Engineer: The target is a dinitrogenase iron-molybdenum cofactor biosynthesis domain-containing protein from the FCB group: MKIAIPLVSGKLSSHFGHCDQFGIYEIEENKIVSTKMENPPGHEPGALPKWLKENSVTLVLAGGMGSRAQNLFESFGIHVSIGVPSWTPEEIVKAYLEDKLPIGDNICDH

The starting antibody Fv is: VH: QVQLQESGPGLVKPSQTLSLTCSFSGFSLSTKGIGVGWIRQPSGKGLEWLAHIEGSGIKDYNPSLKSRLTISKDTSKNQVSLKITSVTAADTAVYFCAHDREEYSTTDYWGQGTLVTVSS VL: DIQMTQSTSSLSASVGDRVTITCRASQSIELSLNWYQQKPGKAVKLLIYYASNLYSGVPSRFSGSGSGTDYTLTISSLQQEDFATYFCQQSLSPAVTFGQGTKLEIK

Predicted complex (target, then binder):
């Protein structure tokens, strides 16, 4: 599986739309086997989730993401977990693999 | 060149159903990440979002108006329609349709608007 | 739903002034905040998305900032063409909402 994390200044961005890079982490047998830092694509409609799918990303870990964006990512087959703390990507991936990552709900009203 | 144009009845009597059509060009609702929304503005007032529809068919409605609103699309005709039932004078407004970017939840292209007056 | 409040309905300023327009959300919206410009007889324009990202073609004198519940739009040196009504909009929930607008007028 491949996990993507939106980053600003080396830590998870508080919102996926505010990042300078994505960290992409390939996981095999519950271990990180590849890491890379990628610049996100331009601002064409649907460019970001399309690009992540082309990189075989199946999971995005983010601080915040609006519900319409979450639905769009899911339509590309990319699962989204929000409410992730602004830690380093190494801390986040380790906590995720150990099933210890705190995940909060989106503060979406009714 | 993204363009949207609203069409509507101009005048509607109270208790009737208001039907609006958005005709657009320069994009297709078959493209992932694009939607069409409806926003209204009463004279001298702010903007009120009404509804949104994606190419996938996902719909969202203003919760305070949801029981009166129906949004639908015809992708092959590049059209989106909105119906508002049981109209009152409070529904008098300029109605805009607009192109939405789903990944940013932005409304980046707006029609010029069409005035609908609810009057007895 | 999430209510957006623009406490100033009208603001007078002169060409060359630095202008700030504020917007408050009824709950934290996590930078999910857009700014729009409306002029009579013109299509509404998107200026800023995700609180601080400048939309394509928008002059660099426009900027956005804020976090949590409190957000601002700043025009660093007001131009004649900037006299308009400005709306904020939360984009966190699927039911988006607008502030009531701030009209920027010639002093």
């Amino acid at each position: 599986m491949k996990i993507a994390i939106p980053l600003v200044s080396g830590k998870l961005s508080s919102h996926f739309g505010h990042c300078d890079q994505f960290g992409i982490y390939e996981i095999e047998e519950n271990k990180i086997v590849s890491t890379k830092m990628e610049n996100p694509p331009g601002h064409e409609p649907g460019a970001l989730p399309k690009w992540l799918k082309e990189n075989s990303v199946t999971l995005v870990l983010a601080g915040g993401m609006g519900s319409r964006a979450q639905n769009l990512f899911e339509s590309f087959g990319i699962h989204v977990s929000i409410g992730v703390p602004s830690w380093t990507p190494e801390e986040i991936v380790k906590a995720y693999l150990e099933d210890k990552l705190p995940i909060g709900d989106n503060i979406c009203d009714h | 060149q993204v363009q949207l144009q609203e069409s509507g009845p101009g005048l509607v009597k109270p208790s009737q159903t208001l039907s609006l059509t958005c005709s657009f060009s320069g994009f297709s609702l078959s493209t992932k990440g694009i939607g069409v929304g409806w926003i209204r503005q009463p004279s001298g007032k702010g903007l009120e979002w009404l509804a949104h529809i994606e190419g996938s068919g996902i719909k969202d409605y203003n919760p305070s108006l949801k029981s009166r609103l129906t949004i639908s699309k015809d992708t092959s005709k590049n059209q989106v329609s909105l119906k508002i039932t049981s109209v009152t004078a409070a529904d008098t407004a300029v109605y805009f349709c607009a192109h939405d970017r789903e990944e940013y939840s932005t409304t980046d292209y707006w029609g010029q608007g069409t005035l609908v007056t609810v009057s007895s | 739903d999430i209510q957006m409040t623009q406490s100033t309905s009208s603001l007078s300023a002169s060409v060359g002034d630095r202008v700030t327009i504020t917007c408050r959300a009824s709950q934290s919206i996590e930078l999910s905040l857009n700014w729009y410009q409306q002029k009579p007889g013109k299509a509404v324009k998107l200026l800023i998305y995700y609180a601080s990202n400048l939309y394509s073609g928008v002059p660099s004198r426009f900027s956005g900032s804020g976090s949590g519940t409190d957000y601002t739009l700043t025009i660093s040196s007001l131009q004649q063409e900037d006299f308009a009504t400005y709306f904020c909009q939360q984009s966190l929930s699927p039911a988006v909402t607008f502030g009531q607008g701030t009209k920027l007028e010639i002093k």

Where do they meet?

Analyst: Mainly at target residues His15 to His18, the loop around Pro45, and the helix beginning at Ser67. All structures and effects here are model predictions, plausible but untested. Binder residues carry H: or L: for heavy or light chain, target residues have no prefix, and numbering is sequential along each chain.

Engineer: What does H:Gly33Asp + H:Arg101Leu do?

Analyst: It is predicted to be harmless but no better, so the start remains the parent, the best design so far. H:Leu101 still rests on Pro45 but loses arginine's hydrogen bonds to the His43 and Glu44 backbone. New contacts, including H:Asp33 against Leu72, may compensate.

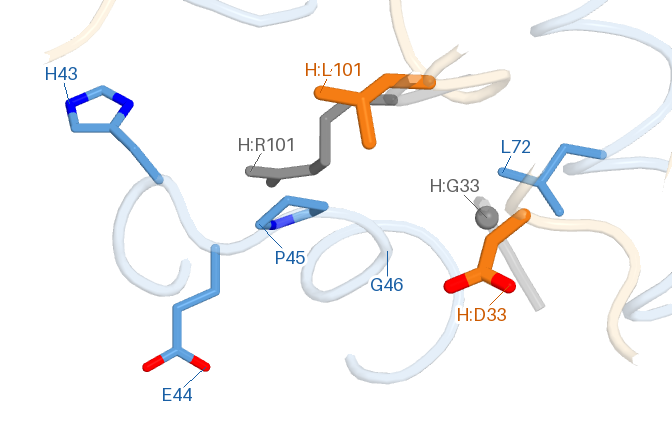
H:Gly33Asp + H:Arg101Leu, with old side chains gray, new ones orange, and target residues including Pro45 and Leu72 blue. Only one of the repeated predictions is pictured each time, with dashes for its possible hydrogen bonds; the description keeps to bonds found in a majority of the models.

Engineer: And L:Glu30Val + L:Tyr50Arg?

Analyst: That is predicted to be very harmful, leaving no reliable binding arrangement. L:Glu30 hardly reaches the target, whereas L:Tyr50 in CDR-L2 lies along His15 to His18, so trading that ring for a flexible, charged chain is the likelier cause.

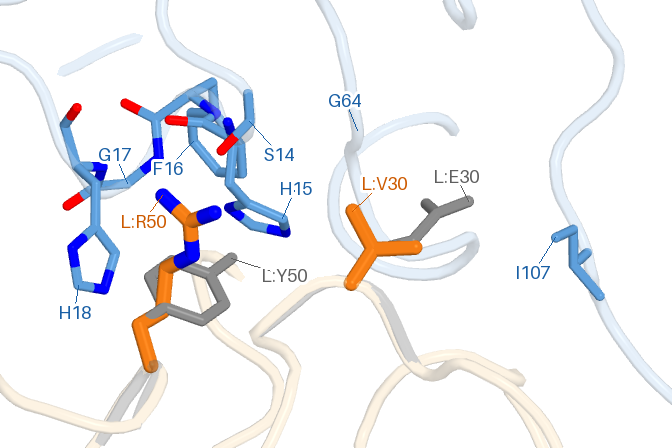
L:Glu30Val + L:Tyr50Arg overlaid on the parent's pose, near His15 to His18 and Gly64.

Engineer: What about H:Glu54Tyr + L:Glu30Leu?

Analyst: This step is predicted to be very helpful and becomes the parent. Neither glutamate had much contact. Now H:Tyr54 in CDR-H2 lies against Arg68 and hydrogen-bonds to Asn71, while L:Leu30 in CDR-L1 meets the nonpolar Ile82 and Ile107. Either substitution could drive the gain.

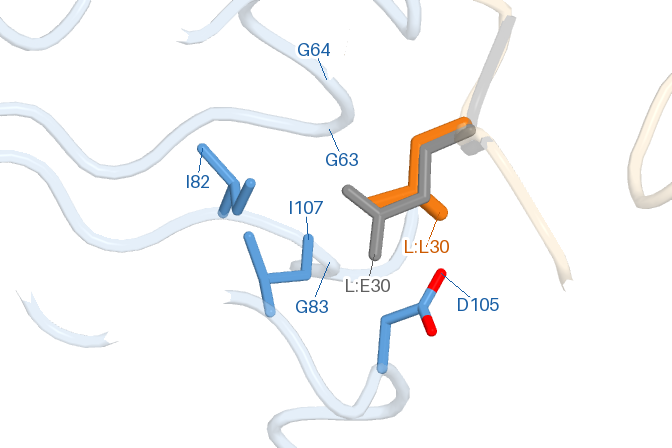
L:Glu30Leu near Ile82 and Ile107, with the old binder overlaid on the new pose.

Engineer: How does H:Glu103His + H:Tyr104Phe fare?

Analyst: It is predicted to do great harm, and no dependable pose emerges. In the parent's CDR-H3, H:Glu103 hydrogen-bonds to the backbone of Gly46, Ala47 and Leu48, and H:Tyr104 to His43. Histidine probably cannot replace the carboxylate, and phenylalanine lacks the hydroxyl.

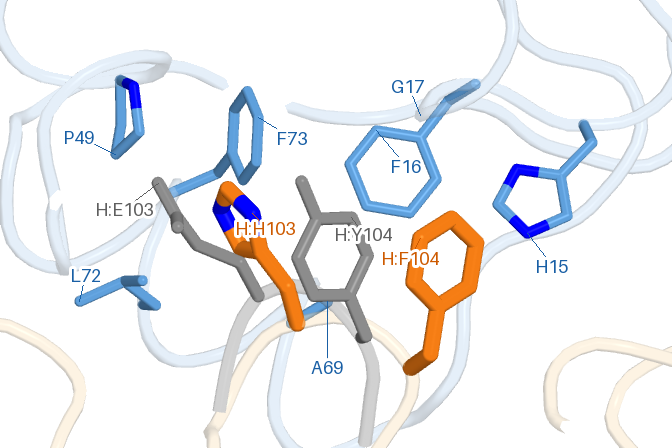
H:Glu103His + H:Tyr104Phe overlaid on the parent's pose, near Phe16, Pro49 and Leu72.

Engineer: And H:Ser105Ile + L:Ser32Tyr?

Analyst: Very harmful, by prediction, with the binder's placement uncertain. Both serines sit near Gly66, and H:Ser105 hydrogen-bonds to the Ala69 backbone. Bulkier side chains may crowd this close approach.

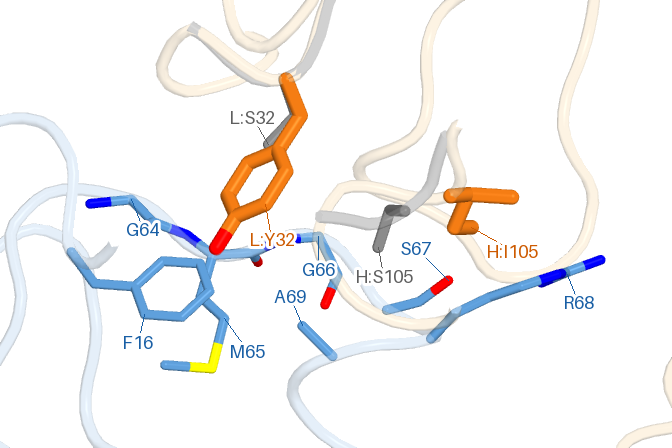
H:Ser105Ile + L:Ser32Tyr overlaid on the parent's pose, beside Gly64 to Ala69.

Engineer: What comes of L:Leu30Arg + L:Leu92Ile?

Analyst: The pair is predicted to be harmless, without benefit, so the parent stays. L:Arg30 still leans on Ile82, perhaps through its hydrocarbon stem. L:Ile92 loses a backbone hydrogen bond with Ser67 at no evident net cost.

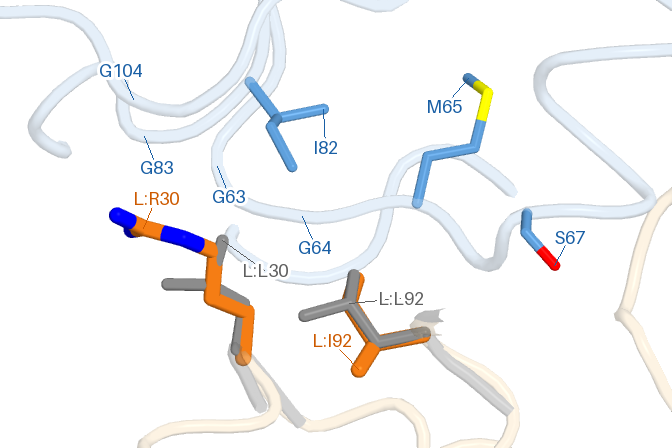
L:Leu30Arg + L:Leu92Ile near Ser67, Ile82 and Gly83.

Engineer: And H:Ser105Asp + L:Asn53Leu?

Analyst: This is predicted to be helpful, and both are carried forward. H:Asp105 hydrogen-bonds to the backbone from Gly66 through Ala69. A helix's first turn exposes amide groups that suit a carboxylate, which plausibly explains the gain. L:Leu53 may also contribute, keeping contact with His18 though losing the hydrogen bond.

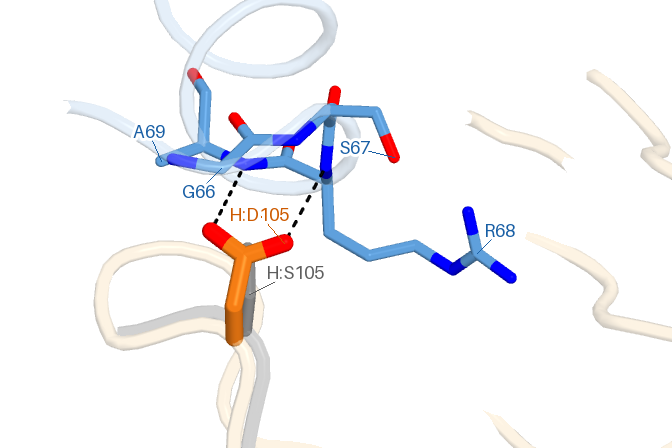
H:Ser105Asp beside Gly66, Ser67, Arg68 and Ala69.

Engineer: What about H:Lys32Ser + H:Glu102Leu + H:Glu103Asn?

Analyst: Together they are predicted to be very harmful. H:Ser32 loses lysine's bond to the Ser75 backbone and only grazes Phe76. H:Asn103 gives up the Gly46 hydrogen bond and close packing with Pro49 and Leu72. H:Leu102 retains its backbone bond with Ala69, so the other two look more responsible.

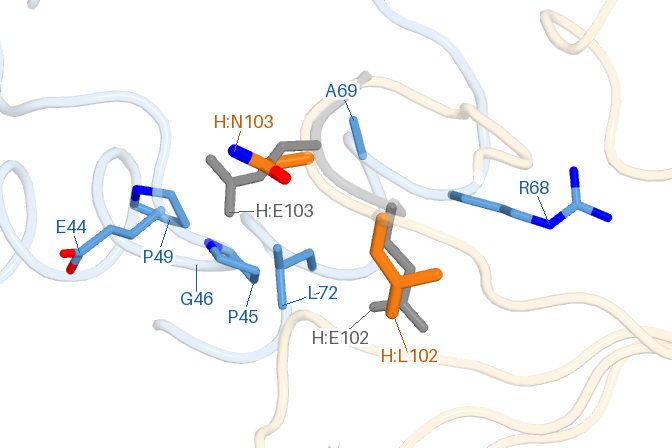
H:Glu102Leu + H:Glu103Asn near Gly46, Pro49, Ala69 and Leu72.

Engineer: And L:Leu92Glu + L:Pro94Asp + L:Val96Ile, in CDR-L3?

Analyst: That step is predicted to be harmful, though less severely. L:Asp94 gains hydrogen bonds to Ser67 and L:Ile96 reaches Arg68, but Ser67 loses the proline's packing and its backbone bond with position L:92. Partly burying two new charges may add a cost.

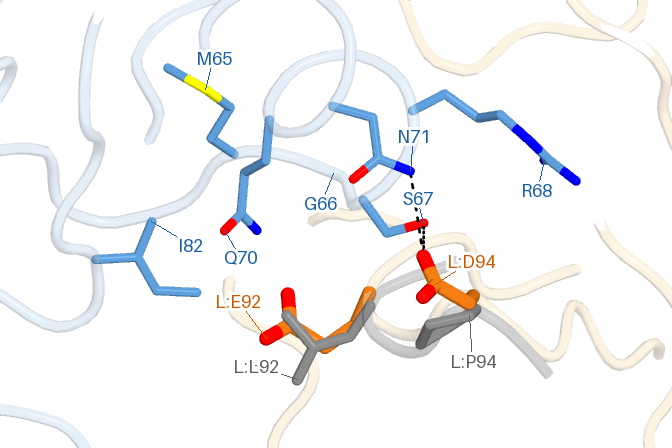
L:Leu92Glu + L:Pro94Asp near Met65, Ser67 and Arg68.

Engineer: What does H:Lys32Ile + L:Tyr50His + L:Leu53Lys do?

Analyst: It is predicted to be helpful, giving a new parent. H:Ile32 offers Phe76 a nonpolar partner. L:His50 keeps a ring in place, touching His15 while its backbone bonds to His18. L:Lys53 lies along His18 and adds a hydrogen bond to the Gly17 backbone. Their contributions cannot be separated.

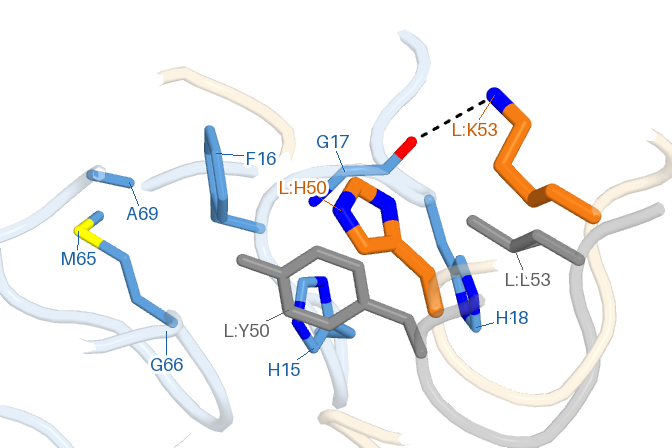
L:Tyr50His + L:Leu53Lys beside His15 to His18.

Engineer: And H:Asp105Tyr + L:Lys53Leu?

Analyst: These are predicted to be very harmful, with no trustworthy pose. An earlier parent tolerated L:Leu53, so suspicion falls on H:Tyr105, a large ring replacing the carboxylate at the helix's start.

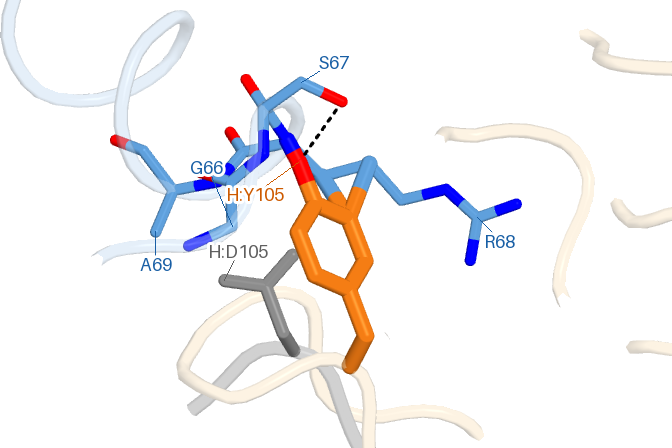
H:Asp105Tyr beside Gly66 to Ala69.

Engineer: How about H:Tyr104Phe + H:Asp105Gly?

Analyst: Severe harm is predicted here too. Neither new residue holds a consistent contact, so CDR-H3 loses its hydrogen bonds from these positions to His43 and the Ser67 to Ala69 backbone. Either loss could matter.

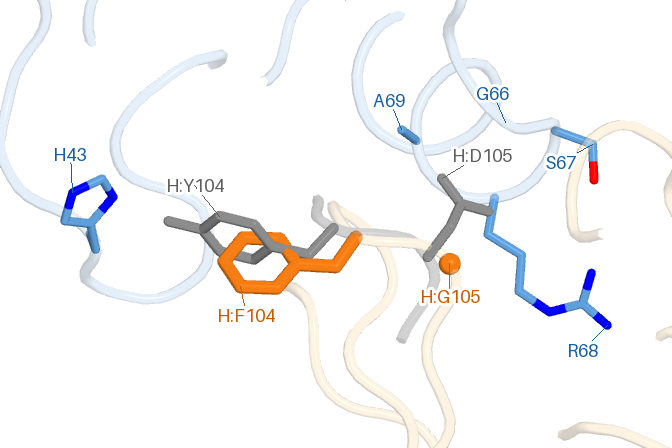
H:Tyr104Phe + H:Asp105Gly near His43 and Gly66 to Ala69.

Engineer: And L:Ser32Tyr + L:Lys53Val?

Analyst: The combination is predicted to be very harmful. L:Tyr32 actually adds contacts along Gly64 to Gly66, but serine's hydrogen bond to His15 disappears, as do the bonds from L:53 to Gly17 and L:50 to His18. The tyrosine may displace its neighbours, or valine may be too short.

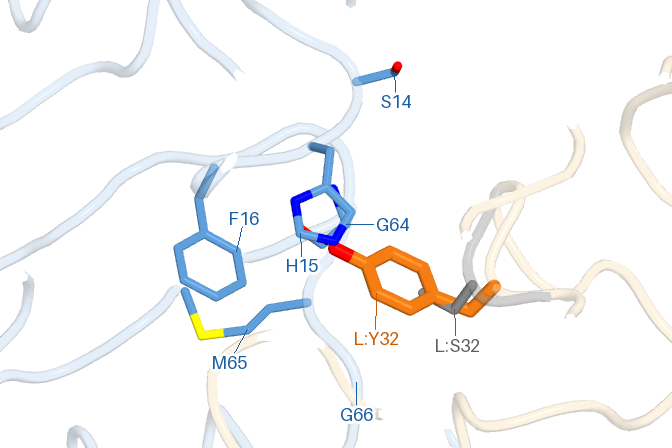
L:Ser32Tyr near His15 and Gly64 to Gly66.

Engineer: What happens with H:Glu102Gln + H:Asp105Gly + L:Ser32Tyr?

Analyst: It is predicted to be very harmful, and the binder adopts another pose. H:Gln102 now meets His79 to Ser81, and L:Tyr32 meets Gly77 and His79. These contacts probably reflect losing the original hold on the helix.

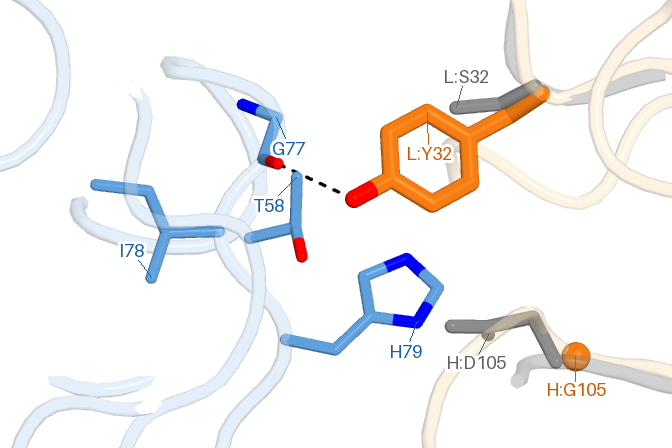
H:Asp105Gly + L:Ser32Tyr near Gly77 and His79, with the old binder overlaid on the new pose.

Engineer: And H:Ile34Ala + H:Glu103Asn + L:His50Tyr?

Analyst: The predicted harm is large. H:Ala34 falls short of Pro45, and H:Asn103 loses the bonds to the Gly46 to Leu48 backbone. L:Tyr50 served earlier parents and packs broadly here, which points toward the heavy-chain substitutions.

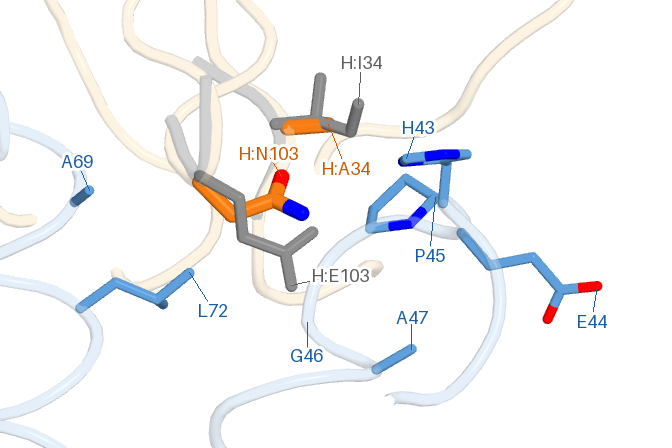
H:Ile34Ala + H:Glu103Asn near Pro45, Gly46, Ala47 and Leu72.

Engineer: What about H:Tyr104Phe + H:Asp105Gly + L:His50Tyr?

Analyst: This is predicted to be very harmful, as the heavy-chain pair was alone. H:Phe104 touches His43 without hydrogen-bonding, and H:Gly105 lets go of the helix. The wider packing of L:Tyr50 along His15 to His18 apparently cannot compensate.

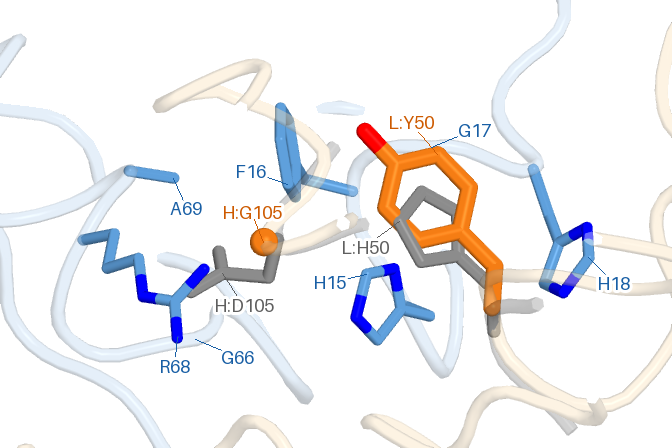
H:Asp105Gly + L:His50Tyr near His15 to His18, Gly66 and Arg68.

Engineer: Which design comes out best overall?

Analyst: The start plus H:Lys32Ile + H:Glu54Tyr + H:Ser105Asp + L:Glu30Leu + L:Tyr50His + L:Asn53Lys. It is predicted to be far better than the start, with a confidently modelled interface.

Its sequence is: VH: QVQLQESGPGLVKPSQTLSLTCSFSGFSLSTIGIGVGWIRQPSGKGLEWLAHIYGSGIKDYNPSLKSRLTISKDTSKNQVSLKITSVTAADTAVYFCAHDREEYDTTDYWGQGTLVTVSS VL: DIQMTQSTSSLSASVGDRVTITCRASQSILLSLNWYQQKPGKAVKLLIYHASKLYSGVPSRFSGSGSGTDYTLTISSLQQEDFATYFCQQSLSPAVTFGQGTKLEIK

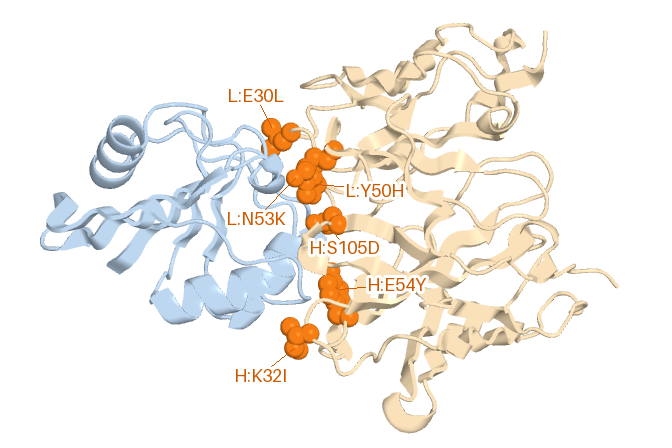
The final complex, with the target pale blue, the binder pale orange, and side chains differing from the start as orange spheres.

Engineer: So what does this target want from a binder?

Analyst: The predictions favor CDR-H3 carboxylates facing exposed target backbone: H:Glu103 at Gly46 to Leu48, and H:Asp105 at Ser67 to Ala69, where serine also serves. Between them, H:Tyr104 hydrogen-bonds to His43.

Around that core, they favor nonpolar contacts from H:Ile34 to Pro45, H:Ile32 to Phe76 and L:Leu30 to Ile82, where arginine is also tolerated. H:Tyr54 and a salt bridge from H:Asp60 engage Arg68, while the CDR-L3 backbone holds Ser67. His15 to His18 suits a small polar L:32, a ring at L:50 and lysine at L:53.

They disfavor histidine or asparagine at H:103, phenylalanine at H:104, bulk or glycine at H:105, tyrosine at L:32, arginine at L:50 and added acids in CDR-L3. Since every step combines substitutions, each single-position preference remains an inference.